An aspartate on a β-strand sits at the centre of this site on a putative pterin-4-alpha-carbinolamine dehydratase, with loops and a helix nearby. The binder is a nanobody. Every structure and outcome here is a prediction, and none comes from an experiment.

Target sequence: MTGLNNEKCEACRRDSPSVTEAEVAELKPQIPDWGLTDENGIPKLNRVFKFKDFQLAMDFTNRLGELAEEQGHHPRLITEWGRVQVTWWTHKIRNLHRNDFVMAAKSDQIFENIPQE

Starting nanobody: EVQLVESGGGLVQPGGSLRLSCAASGRALSRYGMAWYRQAPGKGRELVAGIVIFGYTAYADSVKGRFTISRDNAKNTLYLQMNSLRPEDTAVYYCVAGNITIDGGGEVTIGDIAYWGQGTLVTVSS

Predicted structure:
């Protein structure tokens, strides 16, 4: 299912609703390679993307940065030789919003578009 | 700080069932992911099942289809329903709360913040 990667992020306010358990059950299978992590009571989506060198990891990081600016929704990025750890959550609500799943799907699309072996 | 107290362990025959409970302090279960680990005699602790804040679950292959993790946030209680028990399920079972991750492959890991219960013994023997 690829509908999420074509969706635009919605404006999000401090009173915007977080996703429900039922919504997660529907959304998570659409981003199967992403993990769900609970960091200090804040649920987040997390995935590590692997690359053959640092240049490709930086290329991916930069493309994600451009996406984040375009959509107005920003991740935590940790870039190292051969890997980029990407974490999505919605800071304003200290929780997961549908936007986070949208951005995870778009992150996967960017990864698929980067040449690698 | 979170305090966890397990209960429901005991002696059961092979093929039997038990339901473990883990009572948590305050409203901790709605703020943390939870997991069950077990430690058999002479072995290290191993994952049994995990559940994150949004109710997404994962299980060790050895218990898949036989065990069910669940929680009741109103009662601040985590459960483990164990069916079709086998002698190799004999272990001390521990409740864990904290920074829990279920990755894309279904693997459960514990982050840098974890609170552990004292454990409850399950013995499966004829």
């Amino acid at each position: 299912m690829t509908g999420l990667n074509n969706e635009k992020c919605e404006a999000c306010r401090r009173d915007s609703p977080s996703v429900t358990e039922a919504e997660v059950a529907e959304l998570k299978p659409q981003i199967p390679d992403w993990g769900l992590t609970d960091e200090n009571g804040i649920p987040k989506l997390n995935r590590v993307f692997k690359f053959k060198d640092f240049q490709l990891a930086m290329d991916f990081t930069n493309r994600l940065g451009e996406l984040a600016e375009e959509q107005g929704h920003h991740p935590r990025l940790i870039t190292e030789w051969g890997r980029v750890q990407v974490t999505w959550w919605t800071h304003k609500i200290r929780n997961l919003h549908r936007n986070d799943f949208v951005m995870a799907a778009k992150s996967d699309q960017i990864f698929e578009n980067i040449p690698q072996e | 700080e979170v305090q966890l107290v397990e209960s429901g362990g005991g002696l059961v025959q092979p093929g039997g069932s038990l339901r473990l409970s883990c009572a948590a302090s305050g409203r901790a279960l709605s703020r943390y992911g939870m997991a069950w680990y077990r430690q058999a005699p002479g072995k290290g602790r191993e994952l049994v099942a995990g559940i994150v804040i949004f109710g997404y679950t994962a299980y060790a292959d050895s218990v898949k289809g036989r065990f069910t993790i669940s929680r009741d946030n109103a009662k601040n209680t985590l459960y483990l329903q164990m069916n079709s028990l086998r002698p190799e399920d004999t272990a001390v079972y521990y409740c864990v709360a904290g920074n829990i991750t279920i990755d894309g492959g279904g693997e459960v890991t514990i982050g840098d913040i974890a609170y552990w219960g004292q454990g409850t013994l399950v013995t499966v023997s004829s």

The aspartate is the target's Asp38; numbering runs sequentially along each chain and follows no antibody scheme. Each step makes replacements in the template, the best nanobody so far.

Problem: Is the variant with lysine in place of Val52 and serine in place of Ile102 worth synthesizing for tighter binding?

Solution: No, it is predicted to bind far worse. In the template, Val52 of CDR2 rests against the target's Leu36 and Asp38, while Ile102 of CDR3 shares a backbone hydrogen bond with Leu36. The variant cannot be placed reliably, perhaps because both nonpolar side chains become polar.

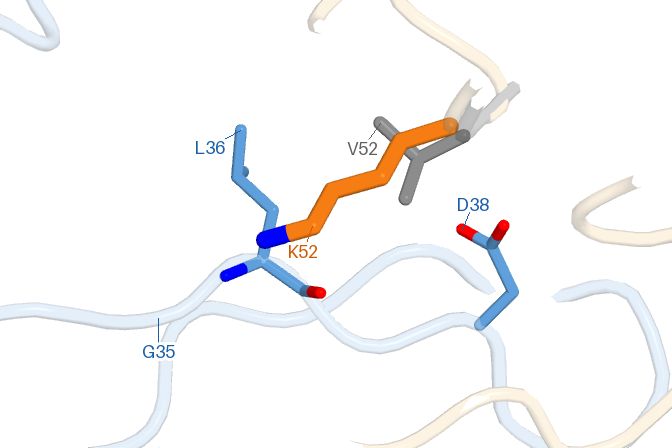
Lysine in place of Val52 is overlaid on the earlier pose near target Leu36 and Asp38, with the old side chain gray, the new orange and the target's residues blue. Each close-up shows one of several predicted models, with close polar atoms joined by dashes; the text goes by what most predictions agree on, which may be fewer bonds.

Problem: Up, down, or flat: binding with threonine in place of Asn99 and asparagine in place of Ile102?

Solution: Down, by prediction. Asn99 of CDR3 touches the target's Glu39 and hydrogen-bonds to the backbone of Asn40. No dependable arrangement emerges for the variant, and either replacement could be responsible.

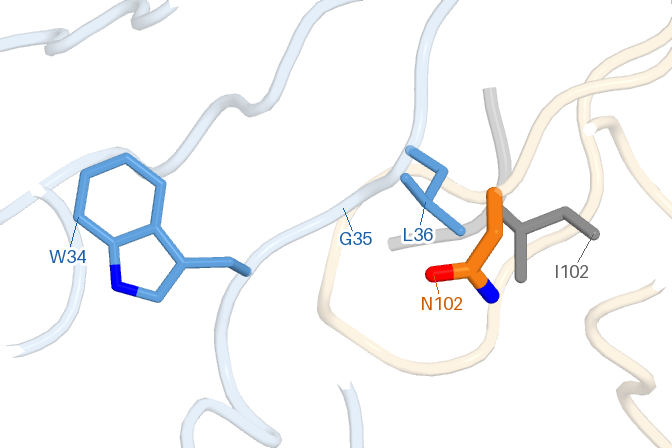
Asparagine in place of Ile102 appears with target Trp34, Gly35 and Leu36.

Problem: How does binding respond to threonine in place of Arg31 and aspartate in place of Gly104: up, down, or flat?

Solution: Predicted binding goes far down. Arg31 of CDR1 only grazes the target's Gly41, and Gly104 of CDR3 skims target Pro32 through Gly35. The variant's position is uncertain. Repulsion from the target's Asp33 is plausible, though losing the arginine may also matter.

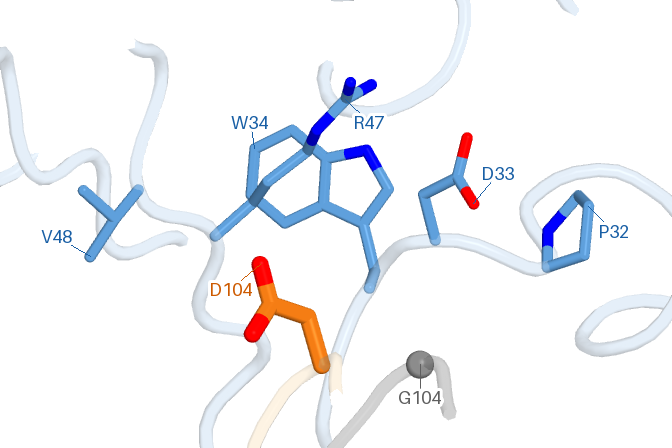
Aspartate in place of Gly104 is shown with target Pro32, Asp33 and Trp34.

Problem: If tighter binding is the goal, is tyrosine in place of Asn99 worth making?

Solution: Likely yes; it is predicted to bind better and becomes the template. Tyr99 trades the asparagine's Glu39 contact and Asn40 hydrogen bond for packing against the target's Asp38, Asn40 and Gly41. A broad ring may suit this loop well enough to offset a cost elsewhere, as the binder's Val52 and Ile53 lose their contacts with Asp38.

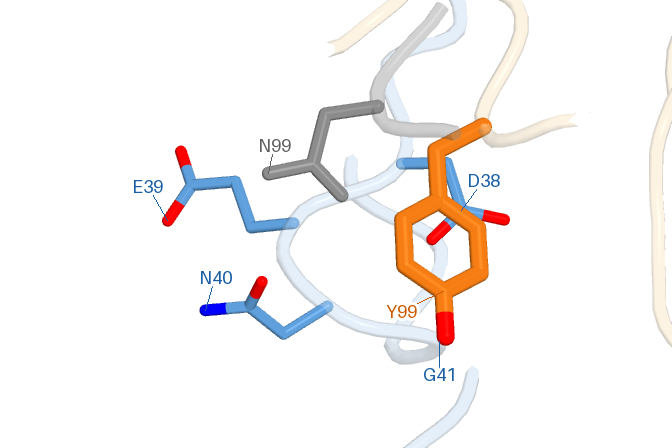
Tyrosine in place of Asn99 is drawn with target Asp38 through Gly41.

Problem: Up, down, or flat: binding with valine in place of Thr101?

Solution: Far down, in the prediction. Thr101 of CDR3 lies against the target's Thr37, and in the starting design also hydrogen-bonds to it. Valine has nearly the same shape yet yields no trustworthy complex, which suggests that the hydroxyl matters.

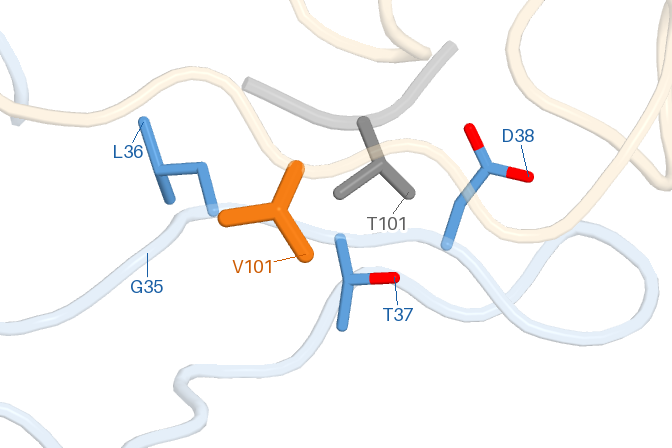
Valine in place of Thr101 appears with target Gly35 through Asp38.

Problem: Answer with up, down, or flat: how does isoleucine in place of Ala28 affect binding?

Solution: Down, as computed. Neither side chain at this CDR1 position keeps a steady hold on the target, so the contacts do not explain the loss.

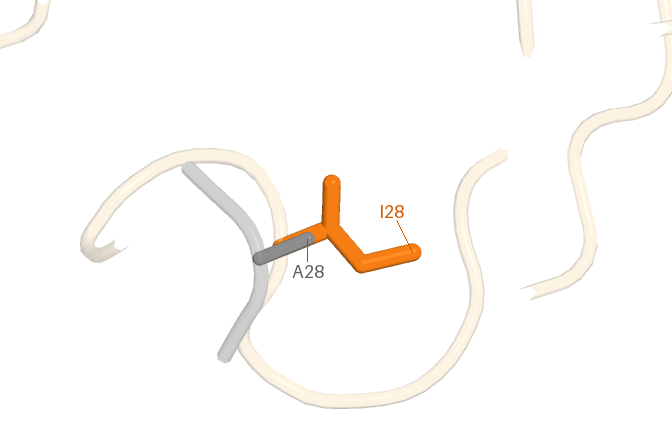
Isoleucine in place of Ala28 has no target residue near enough to draw.

Problem: Is phenylalanine in place of Ile102, with threonine in place of Gly104, worth synthesizing?

Solution: No, expect much weaker binding. The template's Ile102 pairs with the backbone of target Leu36, and its Gly104 brushes the adjoining loop. The variant finds no clear placement. Added bulk may disturb the pairing, but the two effects cannot be separated.

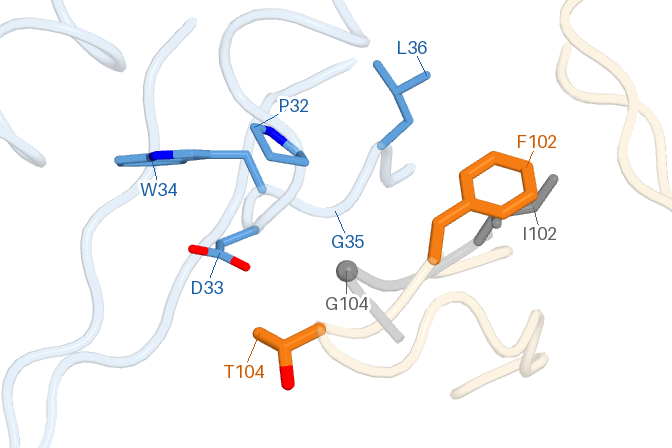
Phenylalanine in place of Ile102 and threonine in place of Gly104 appear with target Pro32 through Leu36.

Problem: Up, down, or flat: binding with tyrosine in place of Thr101?

Solution: Modelled binding goes far down. Threonine's fit against target Thr37 gives way to an unresolved complex. Tyrosine has a hydroxyl, but at the tip of a long ring. Taken with the valine result, this suggests a need for a side chain both small and polar.

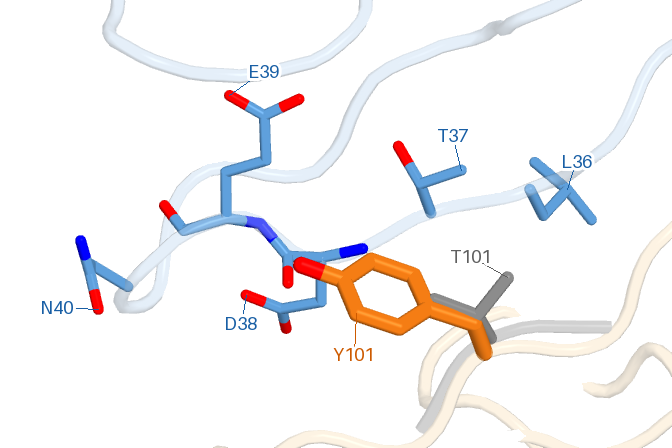
Tyrosine in place of Thr101 is overlaid on the earlier pose with target Leu36 through Asn40.

Problem: Which way does binding move with arginine in place of Gly55 and glutamine in place of Ile102?

Solution: Far down, the prediction says. Gly55 of CDR2 just reaches the target's Glu21, and Ile102 bonds to target Leu36; the variant's contacts are uncertain. That bond uses only backbone, but β-branched isoleucine favors an extended chain and may support it. The arginine could equally be at fault.

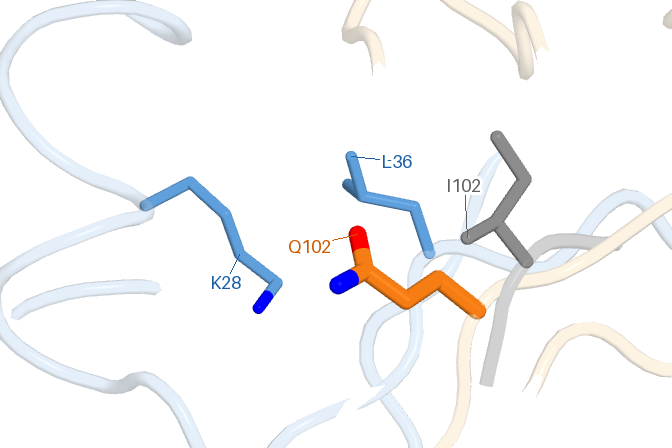
Glutamine in place of Ile102 is shown with target Lys28 and Leu36.

Problem: Is leucine in place of Phe54, with tyrosine in place of Gly104, worth making?

Solution: Likely yes; predicted binding improves, and both pass into the template. Phe54 of CDR2 meets a nonpolar target patch of Val19, Val24, Pro43 and Leu96. Leucine keeps all but Val19, while Tyr104 settles against target Asp33. The binder's Val52 and Ile53 also regain their contacts with target Asp38. The smaller leucine may let CDR2 sit closer, though this step isolates neither replacement.

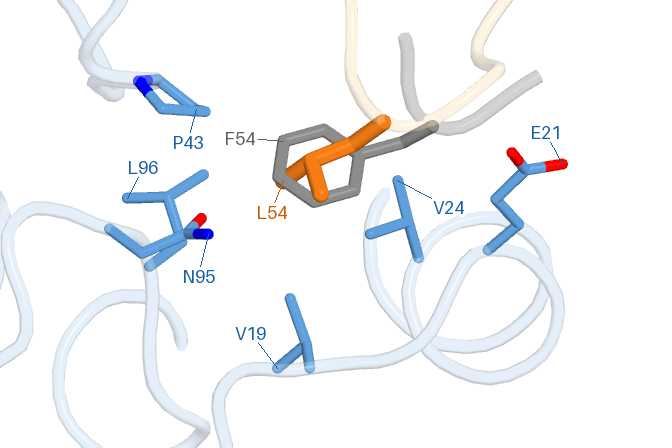
Leucine in place of Phe54 appears with target Val19, Val24, Pro43 and Leu96.

Problem: Up, down, or flat: binding with glycine in place of Tyr104 and valine in place of Ile110?

Solution: Far up, by prediction, and this variant becomes the template. Position 104 gives up its packing against target Asp33 and again only skims the loop. Position 110, also in CDR3, makes no lasting target contact before or after. Glycine's flexibility may help CDR3 turn, but the contacts neither explain the gain nor assign the credit.

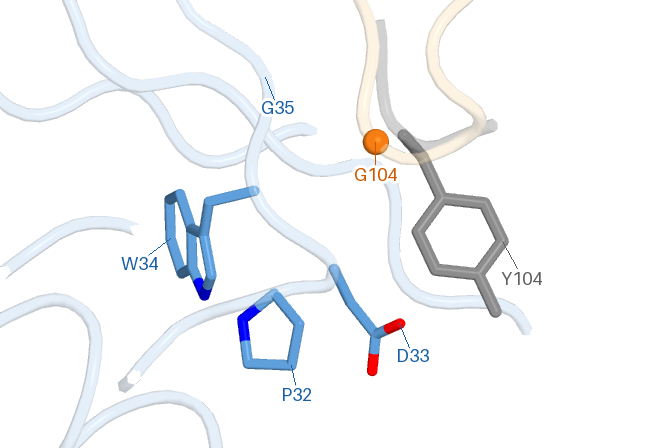
Glycine in place of Tyr104 is drawn with target Pro32 through Gly35.

Problem: Answer with up, down, or flat: how do valine in place of Ile53 and serine in place of Tyr99 affect binding?

Solution: Far down, as modelled. Val53 keeps the isoleucine's packing and backbone hydrogen bond with target Asp38 but no longer reaches Gly41 or Pro43. Ser99 hydrogen-bonds to the Asp38 backbone but loses the ring's packing. Both side chains shrink, so reduced coverage of the target is a likely cause.

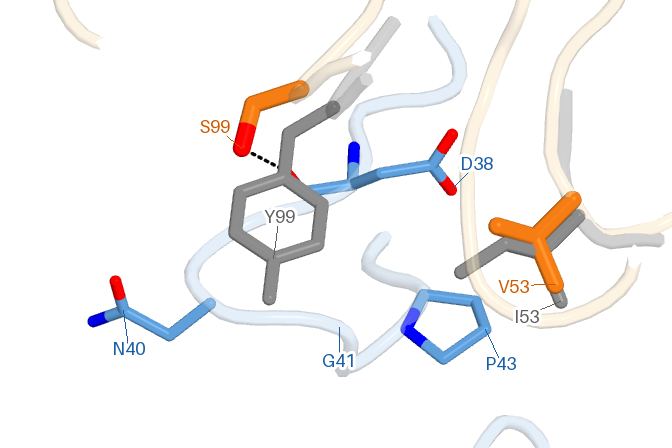
Valine in place of Ile53 and serine in place of Tyr99 appear with target Asp38, Asn40, Gly41 and Pro43.

Problem: Is arginine in place of Gly55, on its own, worth synthesizing?

Solution: No, it is predicted to bind far worse. Arg55 presses against target Glu21, which glycine hardly touches, and the binder's framework Arg71 loses its salt bridge to that glutamate. The new arginine seems to displace an existing partner without forming a salt bridge itself.

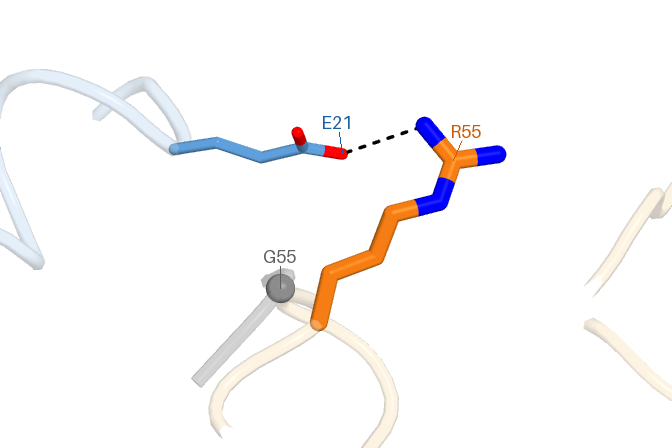
Arginine in place of Gly55 is shown with target Glu21.

Problem: Up, down, or flat: binding with leucine in place of Gly33 and proline in place of Gly104?

Solution: Computed binding goes far down. The binder's Gly33, in CDR1, lightly touches target Asp38, as Gly104 does the loop around target Asp33. The variant has no convincing placement. Leucine may crowd the interface, or proline may restrict the CDR3 backbone.

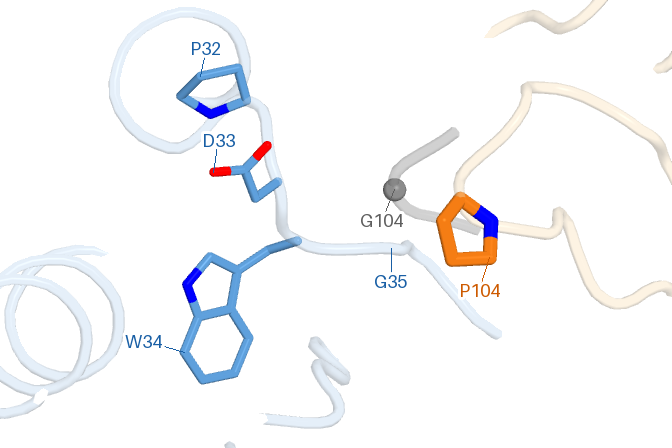
Proline in place of Gly104 is overlaid on the earlier pose with target Pro32 through Gly35.

Problem: How does glutamine in place of Tyr99 affect binding: up, down, or flat?

Solution: Down, in the prediction, so the template stands. Gln99 touches the target's Asp38 and Glu39 and hydrogen-bonds to the Asn40 backbone, but loses tyrosine's packing against Asn40 and Gly41. As with asparagine, the hydrogen bond appears to be worth less than the ring.

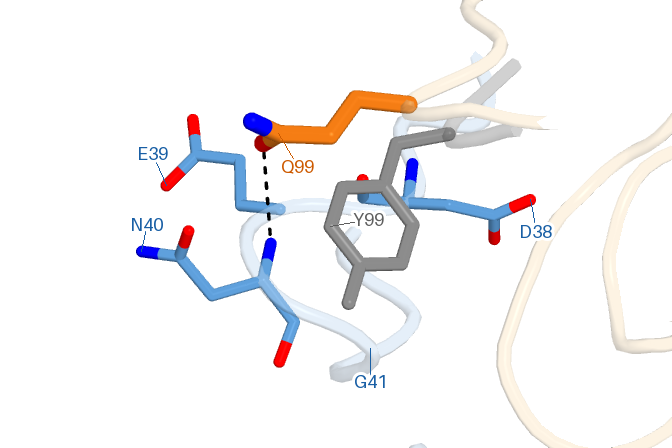
Glutamine in place of Tyr99 appears with target Asp38 through Gly41.

The best design overall is: EVQLVESGGGLVQPGGSLRLSCAASGRALSRYGMAWYRQAPGKGRELVAGIVILGYTAYADSVKGRFTISRDNAKNTLYLQMNSLRPEDTAVYYCVAGYITIDGGGEVTVGDIAYWGQGTLVTVSS

It carries leucine in place of Phe54, tyrosine in place of Asn99 and valine in place of Ile110. Its complex is modelled with confidence, and it is predicted to bind far better than the start.

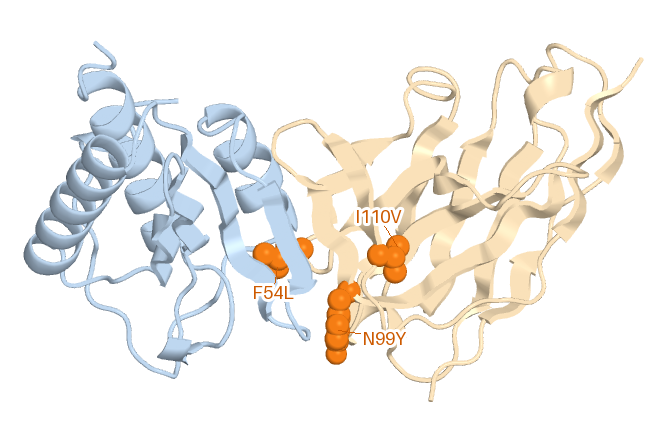
The whole final complex shows the target in pale blue and the binder in pale orange, with side chains that differ from the start as orange spheres.

The predictions favor a binder whose CDR3 pairs with the target's strand, with backbone hydrogen bonds from Ile100 to target Asp38 and from Ile102 to target Leu36. Between them, small, polar Thr101 meets target Thr37, and an aromatic ring at binder position 99 covers the neighboring loop. In CDR2 they favor nonpolar side chains: Val52 against target Leu36, Ile53 reaching target Pro43, and Leu54 on target Val24, Pro43 and Leu96. The binder's Tyr56 spans the target's helix and strand, while its Arg71 pairs with target Glu21.

They disfavor arginine at binder position 55, valine or tyrosine at 101, and smaller polar residues at 99. Keeping Ile102 and the glycines at 33 and 104 also looks prudent, although that evidence comes only from paired replacements.